The target was a bacterial acyl carrier protein, a small helical protein of the family that carries acyl chains during biosynthesis. The binding site was largely helical, with acidic residues such as D40 and E43 lying among hydrophobic ones such as L39, F41, V46, L47 and L58. The binder was an antibody Fv, whose residues are prefixed VH or VL and numbered sequentially along each chain; unprefixed residues belong to the target. All structures and binding effects described here came from computation, and none was measured.

Target sequence: MTTTEKVCELILELKKKNISPADLKPEALLVDDLNLDSLDFTELMVLAEDAFAIQIPLEDTESLKTIGDAVEYFDKRLAG

Starting design: VH: EVKLQESGPSLVKPSQTLSLTCSVTGDSVTDNFWSWIRQFPGNRLEYMGFVLRRGATAYNPSLKSRISITRDTSKNQYYLDLNSVTTEDTAVYYCANIPFEYWGQGTTVTVSS VL: DIELTQSPATLSVTPGNSVSISCRASQSYVDIAGQQLFFWYQQKSHESPRLLIKYVSESLSGIPSRFSGSGSGTDFTLSINSVETEDLAVYFCQQRLGTPTTFGGGTKLEIK

The predicted pose of the binder on its target:
Amino acid sequence: MTTTEKVCELILELKKKNISPADLKPEALLVDDLNLDSLDFTELMVLAEDAFAIQIPLEDTESLKTIGDAVEYFDKRLAG
Amino acid sequence: EVKLQESGPSLVKPSQTLSLTCSVTGDSVTDNFWSWIRQFPGNRLEYMGFVLRRGATAYNPSLKSRISITRDTSKNQYYLDLNSVTTEDTAVYYCANIPFEYWGQGTTVTVSS
Amino acid sequence: DIELTQSPATLSVTPGNSVSISCRASQSYVDIAGQQLFFWYQQKSHESPRLLIKYVSESLSGIPSRFSGSGSGTDFTLSINSVETEDLAVYFCQQRLGTPTTFGGGTKLEIK
Repeated sequence: MTTTEKVCELILELKKKNISPADLKPEALLVDDLNLDSLDFTELMVLAEDAFAIQIPLEDTESLKTIGDAVEYFDKRLAG
Repeated sequence: EVKLQESGPSLVKPSQTLSLTCSVTGDSVTDNFWSWIRQFPGNRLEYMGFVLRRGATAYNPSLKSRISITRDTSKNQYYLDLNSVTTEDTAVYYCANIPFEYWGQGTTVTVSS
Repeated sequence: DIELTQSPATLSVTPGNSVSISCRASQSYVDIAGQQLFFWYQQKSHESPRLLIKYVSESLSGIPSRFSGSGSGTDFTLSINSVETEDLAVYFCQQRLGTPTTFGGGTKLEIK
């Protein structure tokens, strides 16, 4: 699966009844568009660390505002 | 109303596995994040780990080689297994939800020969 | 790990006076929703911890108004205005800014 597909799959599992695949555009805002709260974001980061087999430093998460931001971040981490 | 209750042995020998149960009422064990926290003599609190709604786990790195958190949806329970215990694992063990609004009463576990 | 340093370790206070308990985090963090995941707990003797304050300053329902939280960055404070004898407890701060979540060492409030 692509990085985009993995990220979207995790978000759908977190919000399953409230979000459709069509809502998961690169420009979608995690908070304002997808309604992730602090607990949802914590769960997303834990699931992503497992899914991508990486550790995510706390300071790196502050800039992850959209799906596209997250995908770009994980692509960069996986390329190195 | 959500209620949590710890159960298990009060005395465990060194090198054995500490196994505890948290019984949940008023919520489904699959509908929340559930954690274990311990409190050492002298009041220090230590987060141990939790299980997510999907069953994945996240552990305190200091315990990662020894800890397992599992659940049984049919019994509405979740469990702590802590392997290879030493006297330094003597503590009061709590189960709690995340975001830590509901706590069990705690169960005292002593690790001694 | 984010370390939390609470001070003082013990406070003695006469009922009716006000106190402040300090907690300093080893680093700061604001989540994507703009919230600081910082919490205060009260633990009375032989009881489990009780959540008092969430998100730095939000009181839970049923918590007396004399309890309030404040702070930002790495410096956080629990304030108790006009302390009552029932406030005898140990108070803990907690951060959920990263994994693992951590607690402060506790502050014992004693009533003179």

In the starting model, VH F33 lay against L39 and E43. From CDR-H2, VH R53 formed salt bridges with D40 and E43, while VH L52 covered E43, V46 and L47. From CDR-L1, VL Y29 rested on L58 and E62, VL D31 hydrogen-bonded to S38, and VL I32 met L30, V31 and F41.

Trial 1 introduced VL G98L in CDR-L3, and the modelled interaction stayed about the same. The glycine had only grazed L58, whereas the leucine lay against T42. The pose also shifted and VL Y29 lost E62, which may have offset the new contact. The starting design remained the running best.

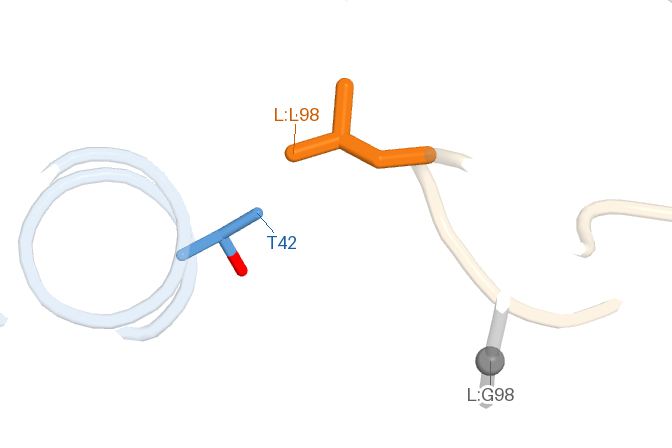
VL G98L beside T42, with the old binder laid onto the new pose, the old side chain in gray, the new one in orange and target residues in blue. Only one of the repeated predictions is pictured each time, with dashes for its possible hydrogen bonds; the text counts only contacts that most of the models share.

In trial 2, VL I32F weakened the modelled interaction. The isoleucine had fitted against the hydrophobic patch of L30, V31 and F41, and the variant could not be placed reliably. A rigid aromatic ring may have suited that patch less well than a compact, branched side chain.

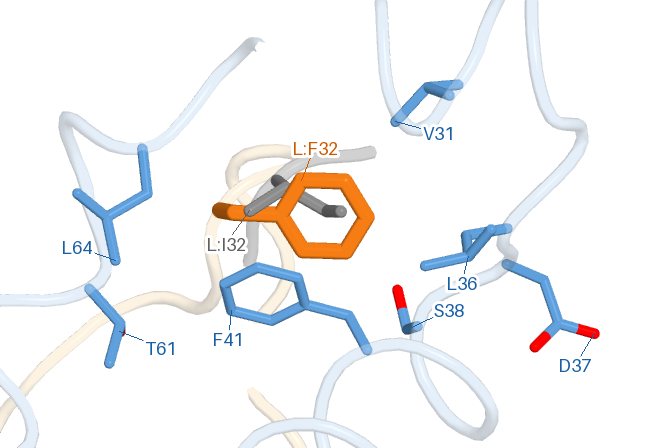
VL I32F with nearby target residues, including V31, S38 and F41.

Trial 3 tested VH A56K in CDR-H2 and gave a stronger modelled interaction. The alanine had scarcely reached L47, but the lysine lay along L47 and D50 and formed a salt bridge with D50. Its hydrocarbon stem and charged tip probably matched this pairing of a hydrophobic residue with an acidic one. The variant became the running best.

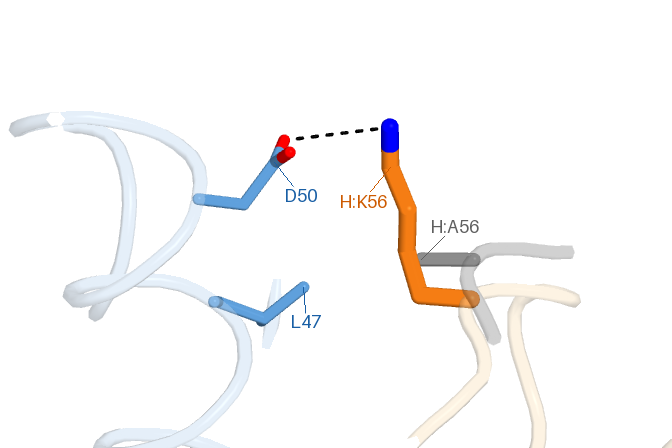
VH A56K with L47 and D50.

VL Y55L, in trial 4, made the modelled interaction weaker and left the pose uncertain. This CDR-L2 tyrosine had no consistent contact with the target, so the contacts did not explain the loss. It may have supported neighbouring binder loops.

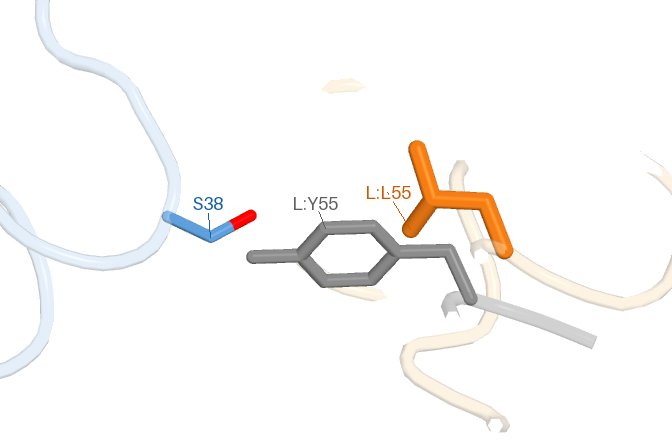
VL Y55L with S38.

With VH L52N in trial 5, the modelled interaction became much weaker. The leucine had covered E43 and V46, and no dependable pose emerged with asparagine. A polar amide was probably a poor replacement against the valine and the hydrocarbon part of the glutamate.

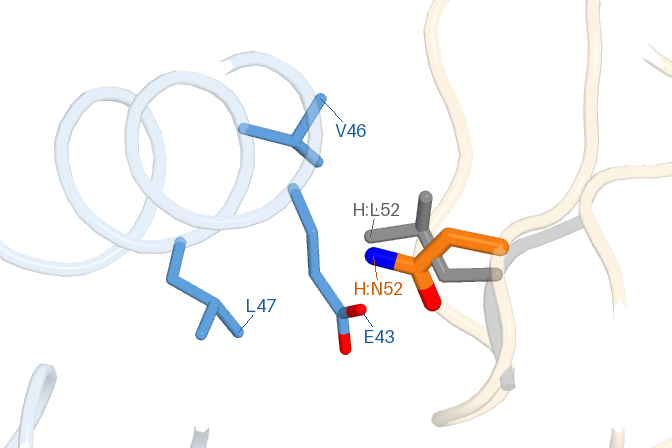
VH L52N with E43, V46 and L47.

Trial 6 made VL D31S, which also weakened the modelled interaction sharply. The aspartate had hydrogen-bonded to S38, while the variant had no well-defined position on the target. Serine can form hydrogen bonds too, but it is shorter and uncharged, and may have been unable to serve the same role.

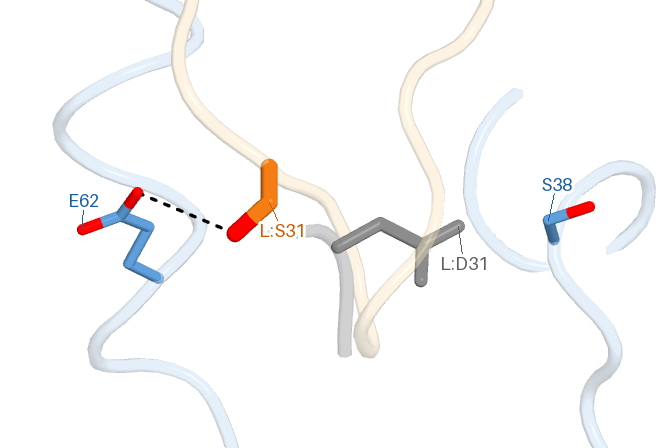
VL D31S with S38 and E62.

Trial 7 examined VL Y29V, and the modelled interaction fell far below that of the running best. The tyrosine had spanned L58 and E62; with valine, the pose was unreliable. Valine retained hydrophobic character but probably lacked the reach and broad face of the ring.

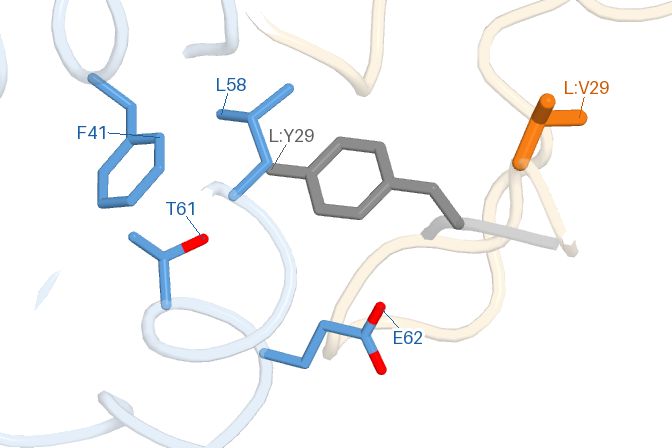
VL Y29V, laid onto the earlier design's pose, with F41, L58, T61 and E62.

At the same position, VL Y29K in trial 8 produced a much weaker modelled interaction, again without a trustworthy pose. Lysine offered length and a charge opposite to that of E62, yet did not substitute for tyrosine. Both replacements were consistent with a need for the ring against L58.

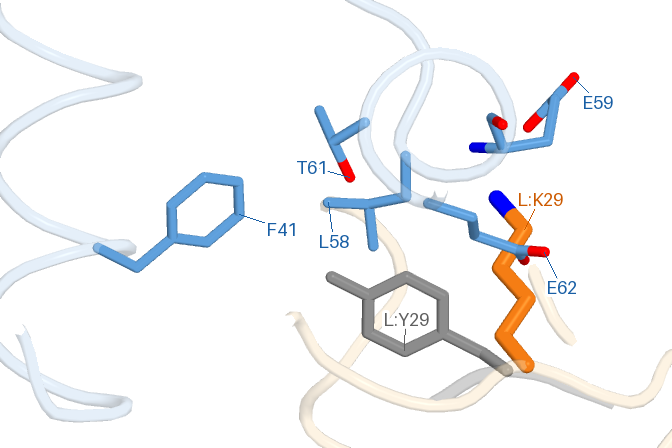
VL Y29K, laid onto the earlier design's pose, with target residues including L58, E59 and E62.

VH R54Y, the mutation in trial 9, left the modelled interaction essentially unchanged. Like the arginine, the tyrosine hydrogen-bonded to the backbone of E13, and it also lay against E13, L14, K16 and E43. The wider contact brought no clear gain, though it suggested that positive charge was dispensable here. The mutation was not kept.

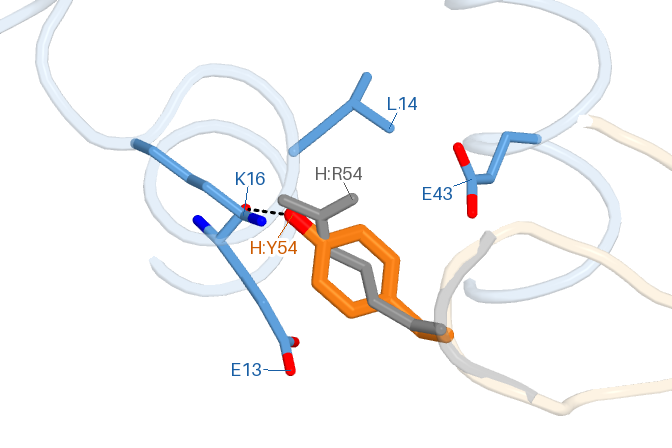
VH R54Y with E13, L14, K16 and E43.

Trial 10 introduced VL A33R in CDR-L1, and the modelled interaction weakened greatly. The alanine had sat against D37 in a target loop, and the arginine variant could not be positioned with confidence. Despite its complementary charge, the long side chain may not have been accommodated in this design.

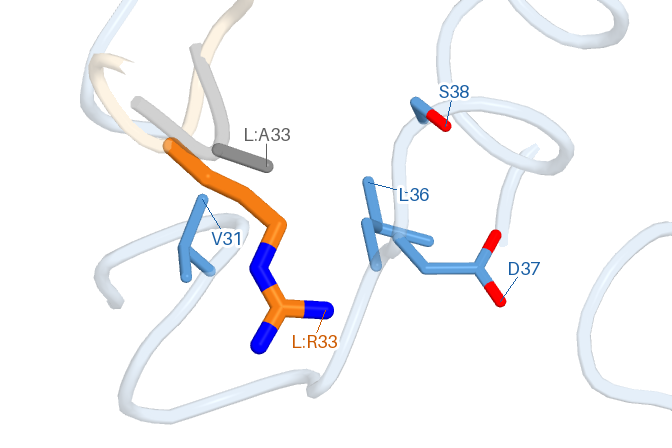
VL A33R with V31, L36, D37 and S38.

In trial 11, VL P100L in CDR-L3 strengthened the modelled interaction. The proline had touched L58, whereas the leucine made no lasting target contact. Elsewhere, the backbones of VH R53 and VH residue 54 gained hydrogen bonds to E43, and VL R96 gained one to T42, although VH K56 lost L47 and VH A58 lost V46. The benefit therefore appeared indirect, perhaps because removing the proline let the loop and the interface settle differently. This variant, which retained VH A56K, became the running best.

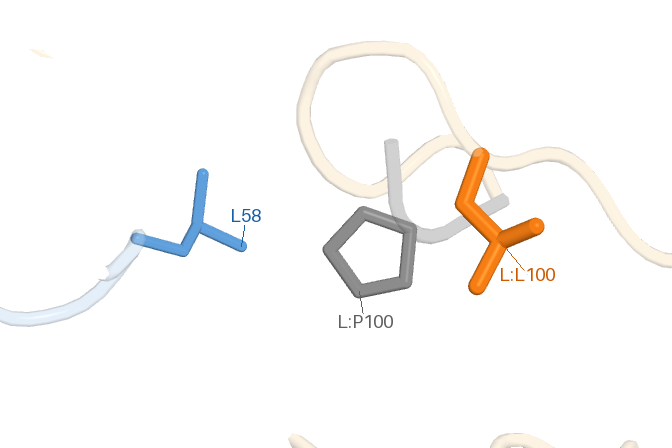
VL P100L with L58.

Trial 12 tested VH L52R, and the modelled interaction was far weaker. The leucine's contacts with E43 and V46 gave way to an uncertain pose, even though arginine could in principle pair with E43. Together with the asparagine result, this suggested that the position needed a nonpolar side chain of moderate size.

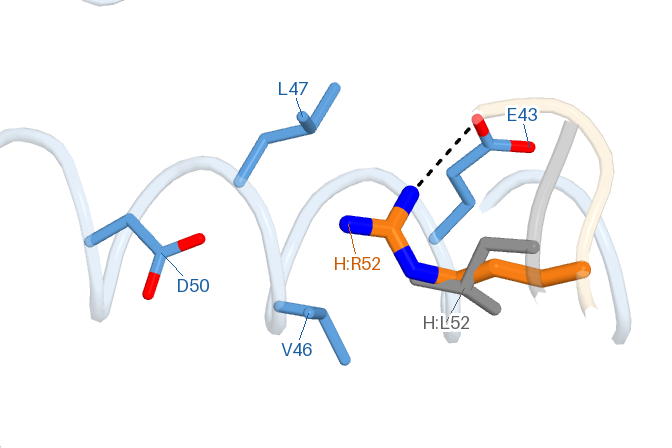
VH L52R with E43, V46, L47 and D50.

The modelled interaction with VL I32W, in trial 13, was weaker. The tryptophan kept the contacts with V31 and F41 and a backbone hydrogen bond to K65, but lost L30. Across the interface, VH K56 no longer lay against D50. As with phenylalanine, a larger aromatic group seemed to fit less well than isoleucine.

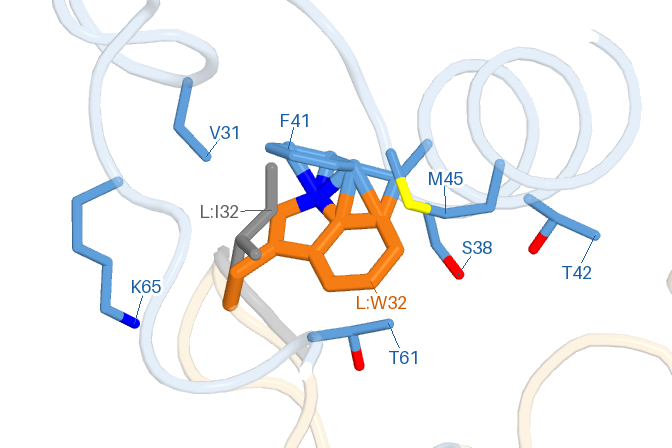
VL I32W with surrounding target residues, including V31, F41 and K65.

Trial 14 made VL G98N, with no appreciable change in the modelled interaction. The glycine had only brushed T42 and L58, while the asparagine rested on T42 and hydrogen-bonded to it. That bond may have done little more than repay the cost of removing water from the amide. The mutation was set aside.

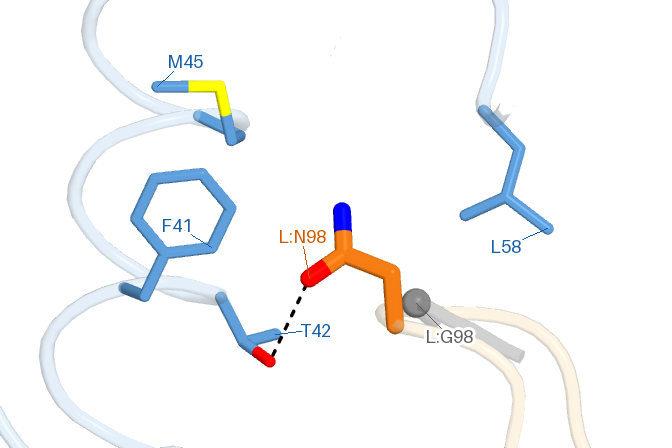
VL G98N with F41, T42, M45 and L58.

Trial 15 returned to VL A33R, now in the presence of VL P100L, and the modelled interaction grew stronger. In this design the alanine had touched V31. The arginine lay against both V31 and D37 and hydrogen-bonded to the backbone of N35 and L36, a natural role for a guanidinium group beside loop carbonyls. VL D31 and VL L37 gained close contact with S38, while VH F33 lost T42. Only VL P100L distinguished this variant from that of trial 10, so it may have altered the pose enough to admit the arginine. The variant became the running best.

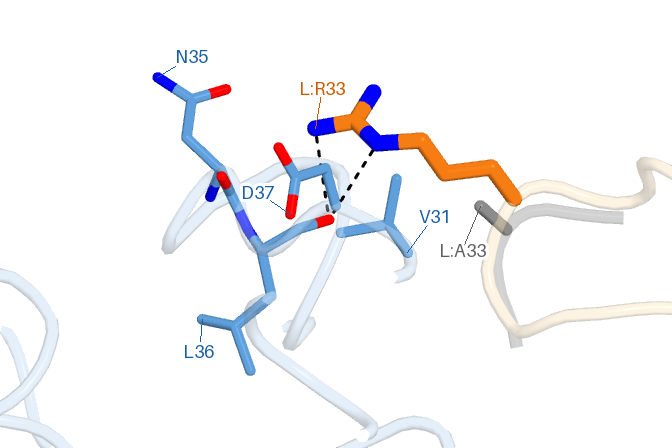
VL A33R with V31, N35, L36 and D37.

Trial 16 combined VL R96A and VL L97P, and the modelled interaction became much weaker. The arginine's hydrogen bonds to S38 and T42 disappeared, whereas the proline still touched L58, as the leucine had. VH F33 regained T42, but VL D31 and VL L37 lost close contact with S38, and VH R53 lost its backbone bond to E43. Removing the arginine was a plausible cause, but proline could also have distorted CDR-L3, and the two effects were not separated.

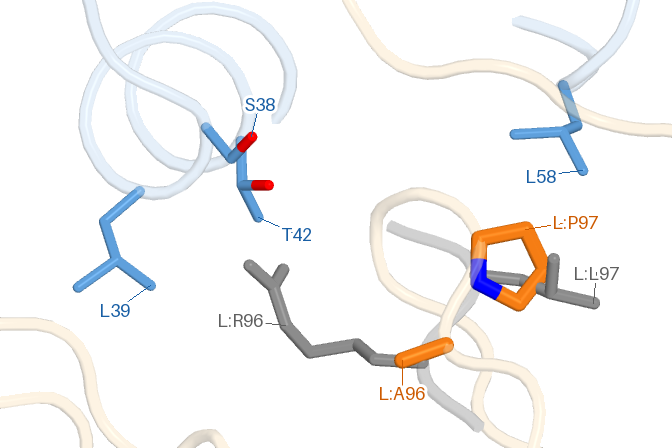
VL R96A and VL L97P with S38, L39, T42 and L58.

VH I98S and VL R33A, paired in trial 17, gave a weaker modelled interaction. In CDR-H3, the isoleucine had lain against L39, which the serine hardly reached. The alanine kept V31 but gave up D37 and the bonds to the N35 and L36 backbone. VL D31 also lost close contact with S38, while VH F33 regained T42. Undoing the gain of trial 15 could have accounted for the decline, leaving the serine's own effect unknown.

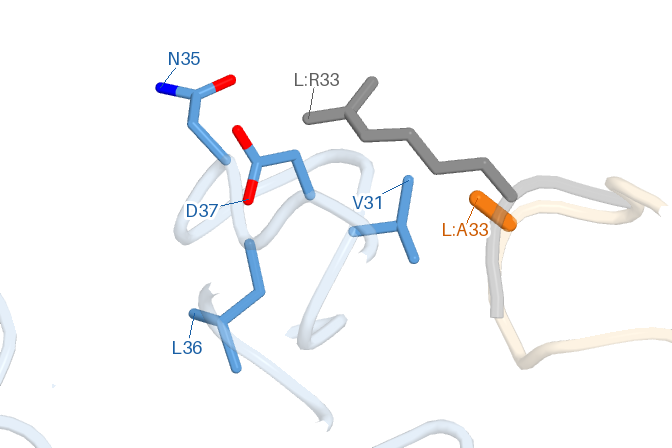
VL R33A with V31, N35, L36 and D37.

Trial 18 paired VH R54L with VL G98L, and the modelled interaction strengthened. VH L54 gave up the arginine's hydrogen bond to the E13 backbone but kept its own backbone bond to E43, and lay against E13, L14, E43 and L47. VL L98 nestled among F41, T42, L58 and T61, where glycine had made only glancing contact. VH F33 also recovered T42, and VH K56 gained V46 and L47. Both leucines plausibly helped by covering nonpolar surface, but neither could be credited alone: VH R54L was never tested singly, and VL G98L had been neutral in a different background. Both were kept.

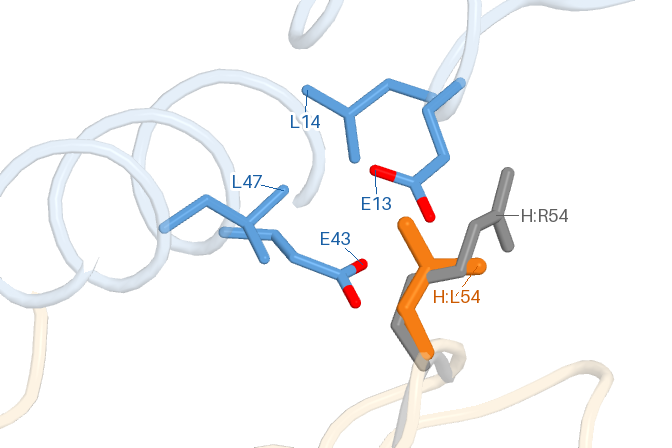
VH R54L with E13, L14, E43 and L47.

This last variant was the best overall, carrying VH R54L and A56K together with VL A33R, G98L and P100L. Its modelled interaction was far stronger than that of the starting design, and its interface was predicted with confidence.

Final design: VH: EVKLQESGPSLVKPSQTLSLTCSVTGDSVTDNFWSWIRQFPGNRLEYMGFVLRLGKTAYNPSLKSRISITRDTSKNQYYLDLNSVTTEDTAVYYCANIPFEYWGQGTTVTVSS VL: DIELTQSPATLSVTPGNSVSISCRASQSYVDIRGQQLFFWYQQKSHESPRLLIKYVSESLSGIPSRFSGSGSGTDFTLSINSVETEDLAVYFCQQRLLTLTTFGGGTKLEIK

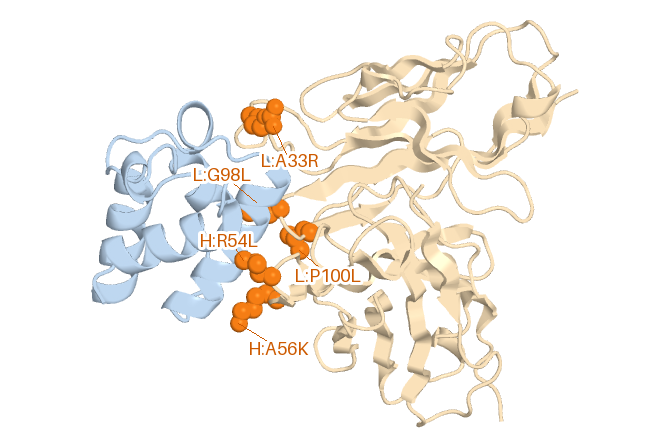
The whole final complex, with the target in pale blue, the binder in pale orange and side chains that differ from the start as orange spheres.

For this target, the predictions favored hydrophobic coverage of the helices, with charged groups placed beside specific partners. On the heavy chain, that meant VH L52 against E43 and V46, and VH K56 bridging to D50; the best design also had VH F33 over L39, VH R53 paired with D40 and E43, and VH L54 over L14 and L47. On the light chain, the predictions favored the ring of VL Y29 on L58, aspartate at VL 31 beside S38, and compact VL I32 against V31 and F41. The best design also bonded to S38 and T42 through VL R96 and covered the surface between F41 and L58 with VL L98. Arginine at VL 33 was favored against the loop around D37, but only once leucine had replaced VL P100.

The predictions disfavored polar or charged residues at VH 52, aromatic residues at VL 32, valine or lysine at VL 29, serine at VL 31, leucine at VL 55, and the combination of VL R96A and L97P. A nearby acidic residue was not sufficient reason to add positive charge, and a mutation's predicted value could depend on the rest of the binder.